Mutating a nanobody against a Halomonadaceae cation transporter

The target, a cation transporter from Halomonadaceae or possibly one domain of it, had this sequence: MELQQLRRAVREQADLEIHVVRHTGSQLYQVECLPTDGESQLLRRSGKPKLYRSLDAAEDDLRQAGVHRAWLVHQVPNDEVVGRPPNYHHPLTSRIPLSF

The starting binder, a nanobody of 125 residues, had this one: EVQLQASGGGFVQPGGSLRLSCAASGYIGSIYSIGWFRQAPGKEREFVSAIRLSEPERTYYADSVKGRFTISRDNSKNTVYLQMNSLRAEDTATYYCAPTRLPGSYRAEEGYSYWGQGTQVTVSS

Modelled complex:
């Protein structure tokens, strides 16, 4: 989904979920758009997934598209213990509500 | 280094069923999705199915397998399964599972890494 299409998508899809995904290690963010049905999509600019260097930068683009709430998703699972392998099934505790 | 091992392949008659397993070994870090791909001799590796592990959980299927294959996970065993029903000769391939830490683009093999050996599925009368 191109950034210029996001405003229309937000108006037309009342249940469109927006996730700001933080990449561990690189400190970069991407935006994933999740409809209730169908395949989720990355927010793109000029055909490429848009990478943000800060949470504020992602929130600025989202705010301009009419988005004021999203989920911050970290790639670190919620039950990770120091020295233990991460688990597949509990990323939910890394899901933090955002309001902006 | 993370390794996902695909297992459960075998020989089956057309119309039969198999269940493939994708089990993690070693430290795997954060995994956003797990995908199944297959490669028949002389063909390119193609997308079969994927499961988004972040909430909300979502499943994706290639059109050729939709309605016949089901991807799922077992939280207690740290394993992803591919249930394959109504198997056909064209499903004959080596099946691979791989992780991605990237959101979106679940069909694109370029987003996946740490490819293992795969498991052979042969459907023949």
């Amino acid at each position: 989904m191109e950034l210029q299409q996001l405003r229309r998508a937000v108006r037309e899809q009342a249940d469109l979920e927006i996730h700001v995904v933080r990449h561990t290690g690189s400190q970069l963010y991407q935006v994933e758009c999740l409809p209730t049905d169908g395949e989720s999509q990355l927010l793109r600019r000029s055909g490429k997934p848009k990478l943000y260097r800060s949470l504020d930068a992602a929130e600025d683009d989202l705010r301009q598209a009419g988005v004021h709430r999203a989920w911050l998703v970290h790639q670190v699972p919620n039950d990770e213990v120091v020295g233990r392998p991460p688990n597949y099934h509990h990323p939910l505790t890394s899901r933090i509500p955002l309001s902006f | 280094e993370v390794q996902l091992q695909a297992s459960g392949g075998g020989f089956v008659q057309p119309g039969g069923s198999l269940r493939l397993s994708c089990a993690a070994s070693g430290y795997i870090g954060s995994i956003y999705s797990i995908g199944w791909f297959r490669q028949a001799p002389g063909k390119e590796r193609e997308f079969v199915s994927a499961i988004r592990l972040s909430e909300p959980e979502r499943t994706y299927y290639a059109d050729s397998v939709k309605g016949r294959f089901t991807i799922s996970r077992d939280n207690s065993k740290n394993t992803v399964y591919l249930q394959m029903n109504s198997l056909r000769a064209e499903d004959t391939a080596t099946y691979y599972c791989a992780p991605t830490r990237l959101p979106g683009s679940y069909r694109a093999e370029e987003g996946y890494s740490y490819w293992g050996q795969g498991t052979q599925v042969t459907v023949s009368s």

Both chains are numbered sequentially, with no antibody numbering scheme. The site lay across target strands bearing H19, V21, Q30, E32, L34, Q75, T93 and R95, bordered by loops bearing H23, E39, R44 and L92. The nanobody met it with all three CDR loops and some framework residues.

All structures and binding changes here were computed, and none was observed in an experiment. Each variant was built from, and compared with, the best design so far, called the reference.

1. With L102P applied to the binder, binding was predicted to go down sharply. Binder L102, in CDR3, had only grazed target H23 and Q30, yet the proline variant had no reliable pose. Proline restricts the backbone and removes its amide hydrogen, so placing one directly before binder P103 may have distorted the loop. The starting design remained the reference.

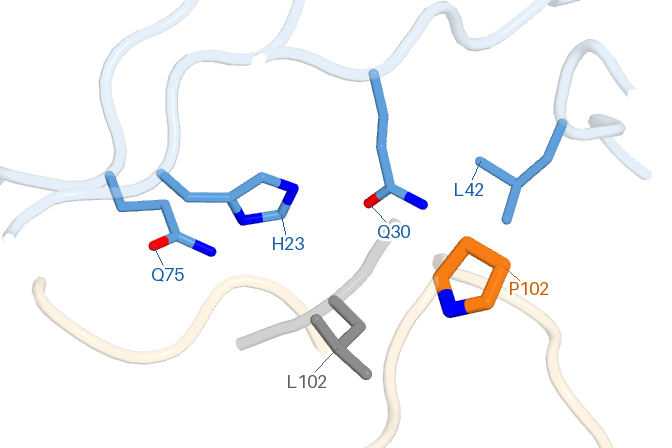
L102P is overlaid on the reference pose near target H23, Q30, L42 and Q75, with the old side chain gray, the new one orange and target residues blue. Only one of the repeated predictions is pictured each time, with dashes for its possible hydrogen bonds; the text goes by what most predictions agree on, which may be fewer bonds.

2. G29W+G104S rendered the binder more potent than the reference in the prediction. Position 29, in CDR1, made no lasting target contact as either residue. In CDR3, G104 had brushed target E32, S40 and L42, whereas S104 brushed only L42. The gains came in CDR2, where binder L53 packed on target L92 and binder S54 packed against and hydrogen-bonded to target T93. Binder P103, meanwhile, lost its packing on target L42. Replacing flexible glycines may have changed how the loops settled, but neither mutation could be credited alone. Both were carried forward.

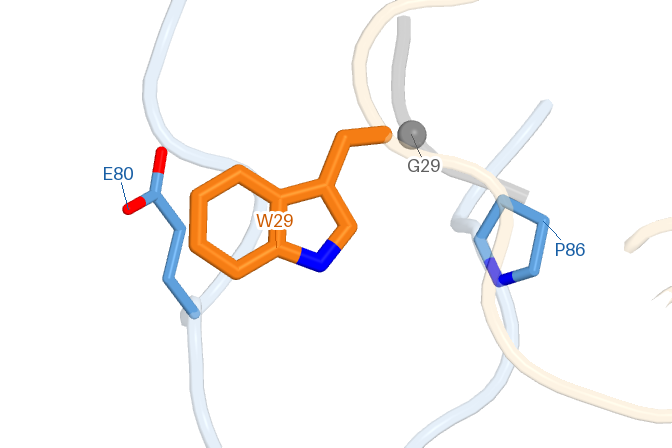
G29W is shown with target E80 and P86.

3. Against the reference, the I31F+R107I variant lost heavily on predicted affinity. Binder I31, in CDR1, had packed on target L92, and binder R107, in CDR3, had packed on target E39 and formed a salt bridge with it. The variant could not be placed with confidence. Isoleucine cannot pair with a carboxylate, and phenylalanine may have been too bulky at 31, so either mutation could have been responsible. Neither was kept.

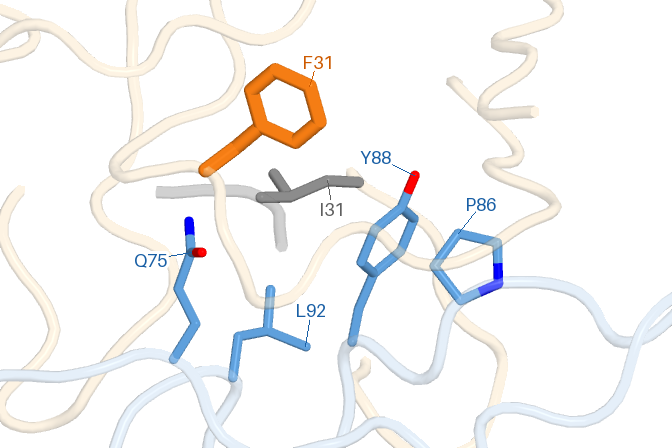
I31F is overlaid on the reference pose with target Q75, P86, Y88 and L92.

4. In this binder, L102Y greatly reduced predicted binding. Binder L102 had packed on target H23, and with tyrosine no dependable pose emerged. An aromatic ring is a chemically reasonable neighbour for histidine, so the contacts did not explain the result. The reference kept its leucine.

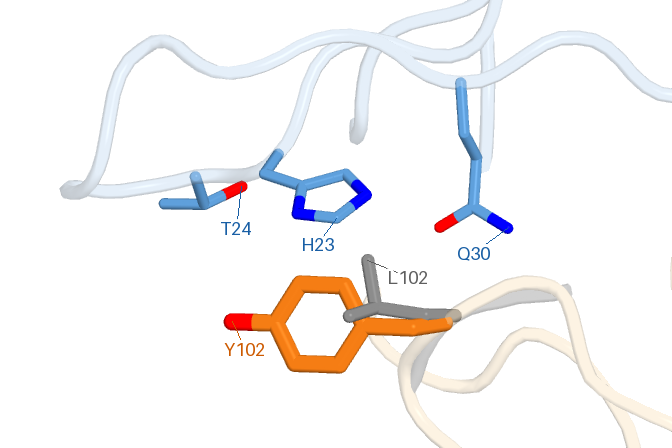
L102Y is overlaid on the reference pose with target H23, T24 and Q30.

5. As for L102Y+P103D, modelled binding went down steeply. Binder L102 had rested on target H23, and P103 on target V21 and E32, but the variant's position was uncertain. Aspartate at 103 would replace a rigid, nonpolar ring with a negative charge beside the acidic target E32, which seems unfavorable. However, L102Y alone had already caused a large drop on this reference, so the cost of P103D could not be read separately. The pair was dropped.

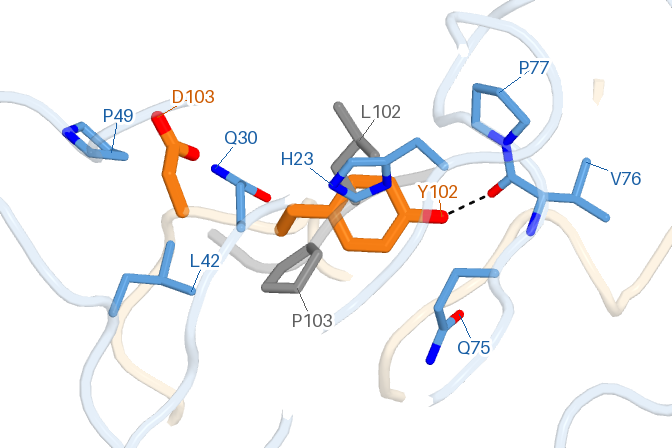
L102Y+P103D is shown with target H23, Q30, L42, P49, Q75, V76 and P77.

6. Next came P103L+Y106F, and the resulting binder was expected to be far looser than the reference. These CDR3 residues had converged on target E32, with P103 packing on it and on target V21, and Y106 hydrogen-bonding to it. No trustworthy pose remained. Phenylalanine lacks the hydroxyl that lets tyrosine bond to a carboxylate, while leucine gives up proline's hold on the backbone. Either loss might have mattered, and both original residues stayed.

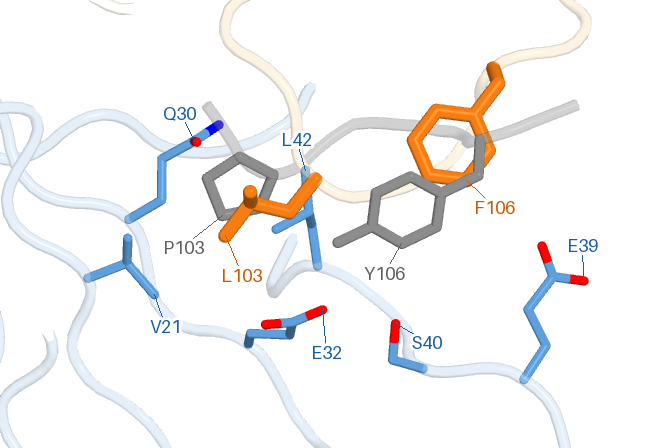
P103L+Y106F is shown with target V21, Q30, E32, E39, S40 and L42.

7. When R101D+G111E was applied, binding was predicted to go down. Binder R101, in CDR3, had hydrogen-bonded to target Q75 through its backbone, and D101 bonded to both target H23 and Q75. Position 111 had no persistent contact before or after. Binder Y32 gained packing on target E32, and L102 on target V21 and Q30. However, binder S54 lost its hold on target T93, and P103 came off target V21. The new contacts apparently did not repay those losses, and the added negative charge may also have suited a site containing glutamates poorly. The reference was unchanged.

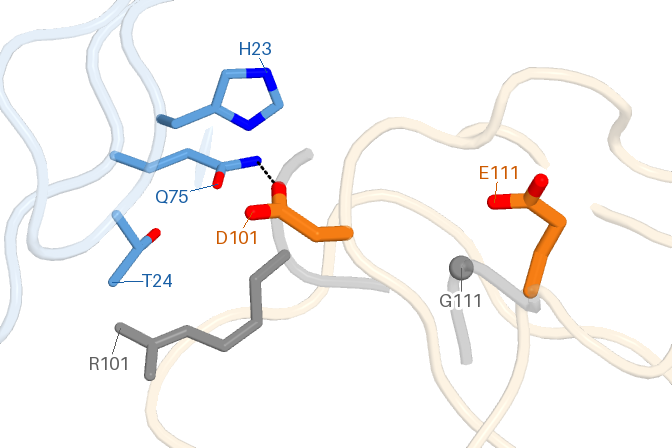
R101D+G111E is shown with target H23, T24 and Q75.

8. S105L rendered the binder much less potent than the reference, according to the model. Binder S105, in CDR3, had hydrogen-bonded to target R44, and the leucine variant had no convincing pose. Serine offers arginine a small oxygen acceptor, whereas leucine presents a larger, nonpolar surface to its charge. Because the mutation came alone, it pointed to a preference for a small polar residue here, and S105 was retained.

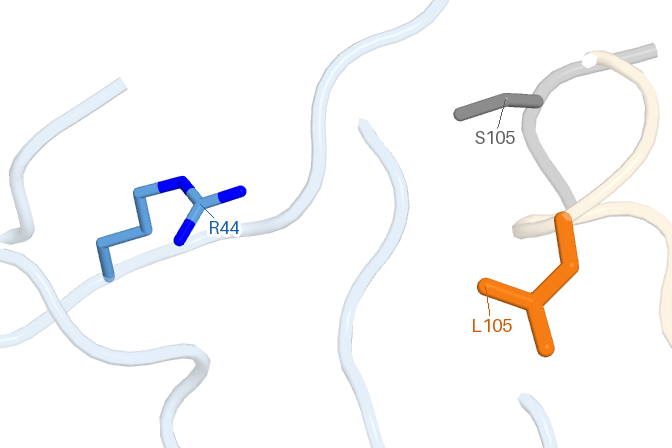
S105L is shown with target R44.

9. The L53M+P103S variant lost to the reference on computed affinity by a wide margin. Binder L53 had packed on target L92, and P103 on target V21 and E32; afterwards the pose was unresolved. Methionine is still hydrophobic but more flexible than leucine, and serine has neither the rigidity nor the nonpolar surface of proline. Every replacement of P103 so far had accompanied a large loss, though always alongside another mutation. Neither change was adopted.

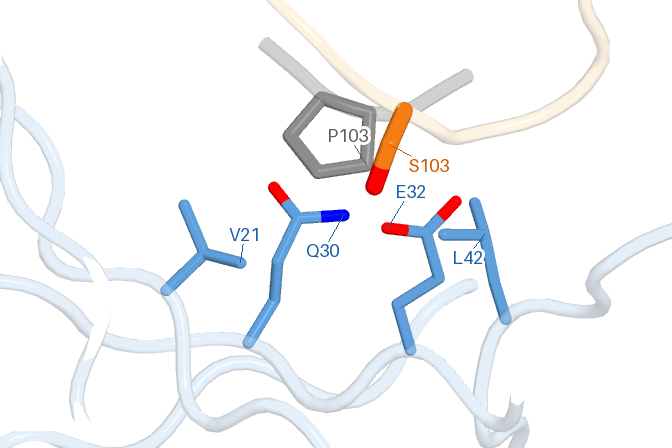
P103S is overlaid on the reference pose with target V21, Q30, E32 and L42.

10. In this binder, W29Y+Y106S strongly reduced modelled binding. Binder W29 had made no stable target contact, while Y106 had hydrogen-bonded to target E32. The variant gave no credible pose. Serine keeps a hydroxyl but probably cannot reach as far as tyrosine. Together with variant 6, this hinted that position 106 needed both ring and hydroxyl, although an indirect effect of W29Y could not be excluded. The reference stood.

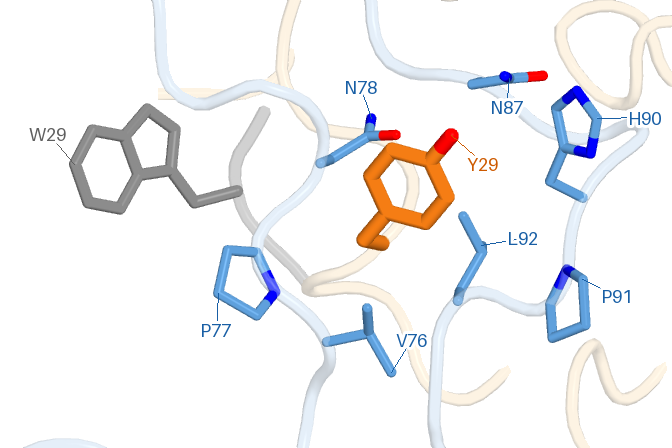
W29Y is overlaid on the reference pose with target V76, P77, N78, N87, H90, P91 and L92.

11. For I28E+W29G, predicted binding went up. In CDR1, binder I28 had lightly touched target P86, and E28 lightly touched target N78 instead. Position 29, now back to its original glycine, still had no lasting contact. Such marginal contacts did not explain the gain. Removing two hydrophobic side chains at the edge of the interface may have let CDR1 settle more easily, but their effects were not separated. This became the reference, differing from the start by I28E+G104S.

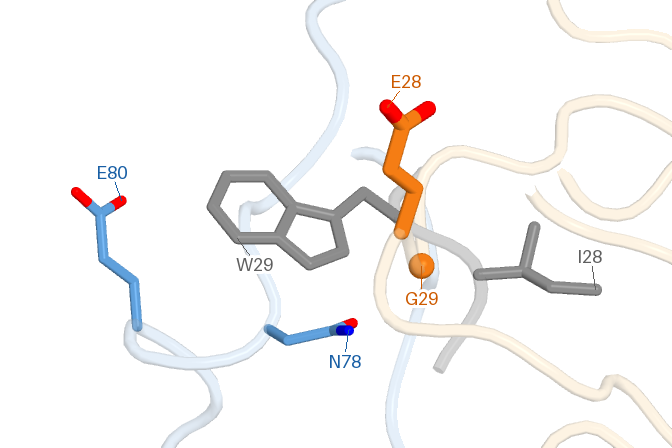
I28E+W29G is shown with target N78 and E80.

12. The next variant, Y27H+Y32F, was predicted to be a looser binder than the reference. Both positions lay in CDR1. Binder Y27 had grazed target N78, and H27 made no regular contact. Binder Y32 had packed on target V21 and T93 and hydrogen-bonded to target E32, whereas F32 packed on V21 and E32 without the bond. The pose shifted, bringing binder framework residue A24 onto target V82 and binder N78 onto target E80 and V81. Binder L53 and S54 lost their contacts with target L92 and T93. The missing hydroxyl at 32 was a plausible cause, though not an isolated one, and both tyrosines were kept.

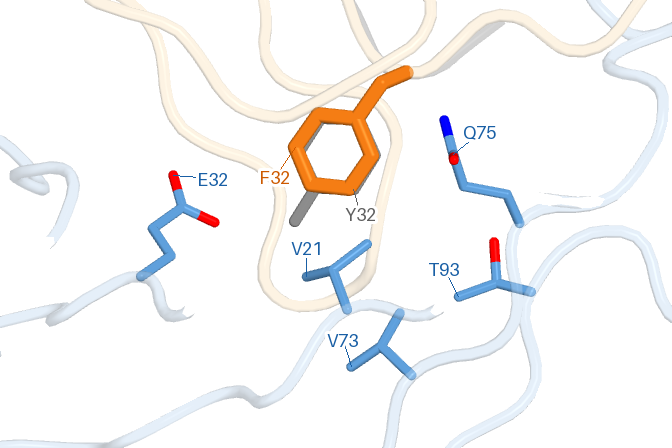
Y32F is shown with target V21, E32, V73, Q75 and T93.

13. If S30E was applied to the binder, binding was expected to stay roughly flat. Binder S30, in CDR1, had packed on target Q75. The longer glutamate kept that contact, packed on target P77 and hydrogen-bonded to target T24. Binder A24 and I31 also gained packing on target Y88, and binder N78 on target N87. The cost of partly burying a charge may have offset these additions. More contacts had not meant better predicted binding, and serine stayed.

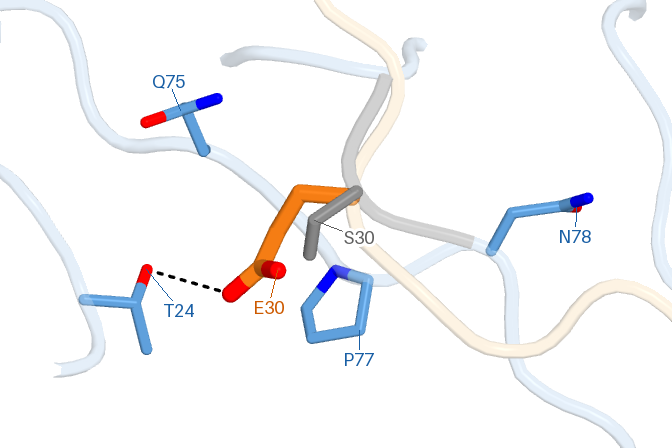
S30E is shown with target T24, Q75, P77 and N78.

14. S30Y left the binder less potent than the reference in the model. Tyrosine packed on target Q75 as serine had, but the pose moved. Binder Y32 lost its packing on target T93, L53 left target L92, and S54 lost its hydrogen bond to target T93. Since a flexible glutamate had been tolerated here, the broad, rigid ring may have been what displaced the binder. The mutation was not carried forward.

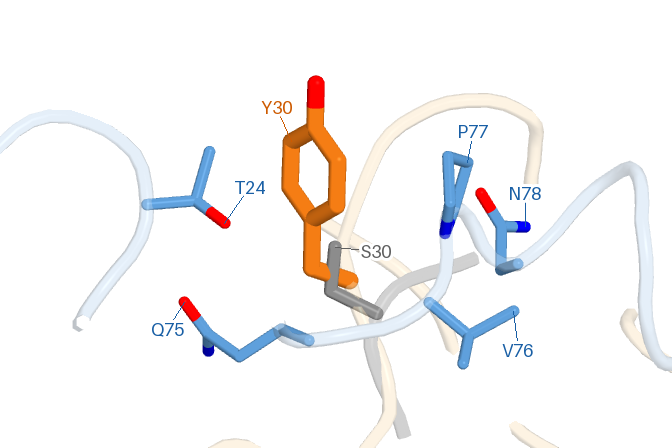
S30Y is shown with target T24, Q75, V76, P77 and N78.

15. Against the current reference, the L102Y variant won on predicted affinity. Tyrosine kept leucine's packing on target H23 and added a hydrogen bond to the backbone of target T24. The backbone of binder P103 also gained a hydrogen bond to target Q30. The ring probably supplied the packing while its hydroxyl reached a polar partner unavailable to leucine. The same mutation had caused a large predicted loss in variant 4, and the two backgrounds differed only by I28E+W29G. Its effect therefore seemed to depend on CDR1, although the contacts did not show how. This variant became the reference.

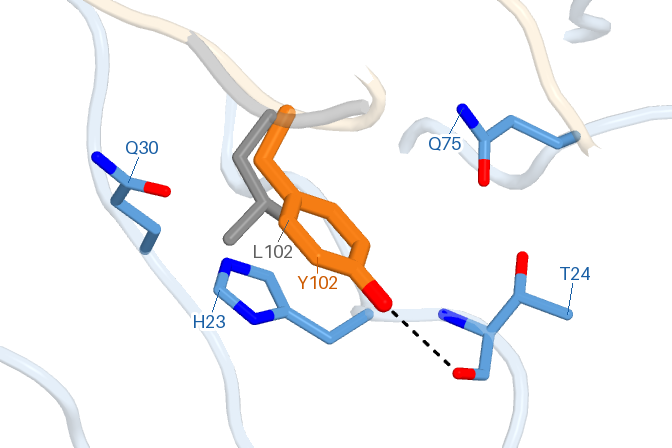
L102Y is shown with target H23, T24, Q30 and Q75.

16. In this binder, R52L severely reduced computed binding. Binder R52, in CDR2, had hydrogen-bonded to target H19, packed on target E32 and L34, and formed a salt bridge with E32. With leucine, the binder could not be positioned reliably. Leucine might mimic part of arginine's aliphatic stem, but it has neither the reach nor the charged tip, so the polar interactions were probably central. R52 was retained.

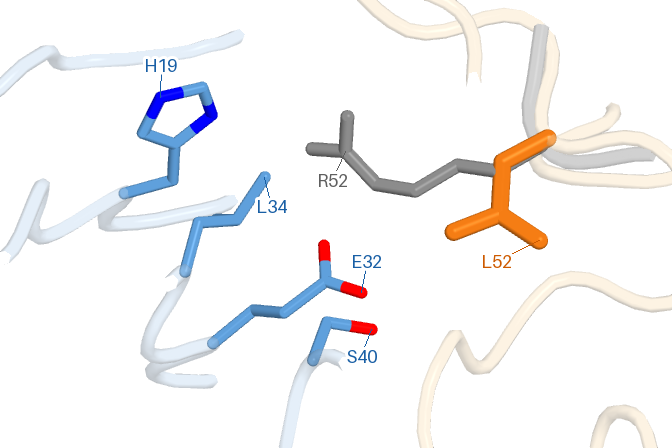
R52L is overlaid on the reference pose with target H19, E32, L34 and S40.

17. In the case of P56F, predicted binding went down a long way. Binder P56, in CDR2, had packed on target L34, whereas phenylalanine lay against target E17, H19, W71 and R95. Binder R52 also lost its packing on target L34, and S54 lost both its packing and its hydrogen bond at target T93. Proline had probably held CDR2 in a shape that served these neighbours, and the large ring's new contacts did not compensate. The reference kept P56.

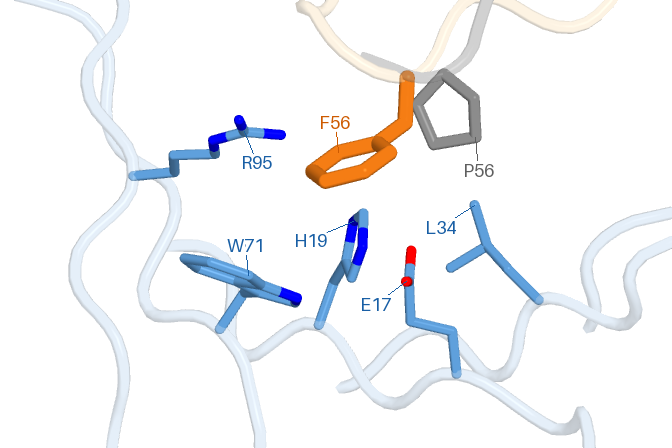
P56F is shown with target E17, H19, L34, W71 and R95.

18. With R58Y, the resulting binder was modelled as far looser than the reference. Binder R58, in CDR2, had packed on target L34 and hydrogen-bonded to the backbone of target P35 and G38. The tyrosine variant had no well-defined pose. Arginine's flexible stem can lie along a leucine while its tip donates bonds to several carbonyls, an arrangement that a stiff ring with one hydroxyl probably could not reproduce. R58 stayed.

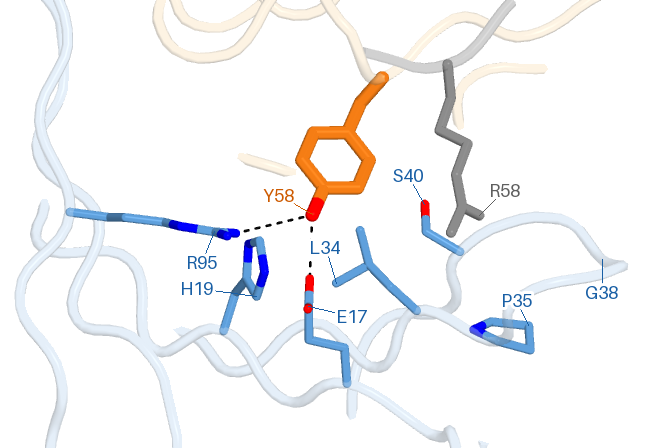
R58Y is shown with target E17, H19, L34, P35, G38, S40 and R95.

The best design overall was variant 15, carrying I28E+L102Y+G104S relative to the start. It was predicted to bind far better than the starting nanobody, with a confidently modelled interface.

Its sequence was: EVQLQASGGGFVQPGGSLRLSCAASGYEGSIYSIGWFRQAPGKEREFVSAIRLSEPERTYYADSVKGRFTISRDNSKNTVYLQMNSLRAEDTATYYCAPTRYPSSYRAEEGYSYWGQGTQVTVSS

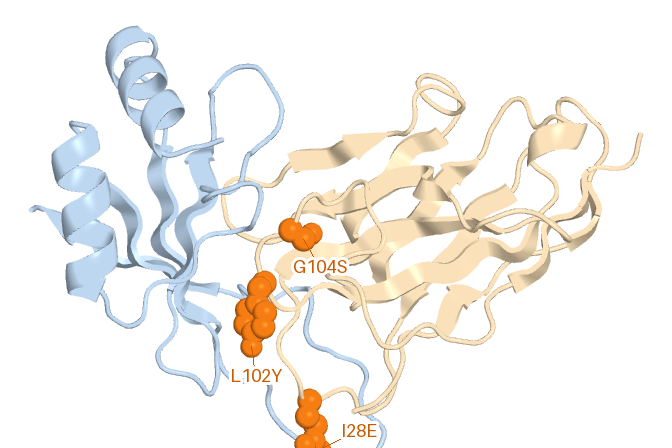
The whole final complex is shown with the target pale blue, the binder pale orange and the side chains that differ from the start as orange spheres.

For this target, the predictions favored a binder that surrounded target E32 with polar partners: a positive charge from R52 and tyrosine hydroxyls from Y32 and Y106. In CDR2, they favored compact P56 on target L34 and long, bond-donating R58 along the neighbouring target loop. Binder L53 and S54 were best left seated on target L92 and T93, since predicted binding fell in each variant whose pose showed the S54 hydrogen bond broken.

In CDR3, the favored side chains were a small polar S105 for target R44, a rigid P103 over target V21 and a positive R107 for target E39. Tyrosine at 102 suited target H23 and T24, but only with E28 and G29 in CDR1. The evidence was most direct for binder positions 52, 56, 58, 102 and 105, which were mutated alone. Positions 32, 53, 103, 106 and 107 were changed only in pairs, as were the retained E28 and S104.

The predictions argued against proline at binder position 102, aromatic rings at 30, 56 or 58, and leucine in place of R52 or S105. They also disfavored gaining new contacts at the expense of the existing CDR2 hold on the target.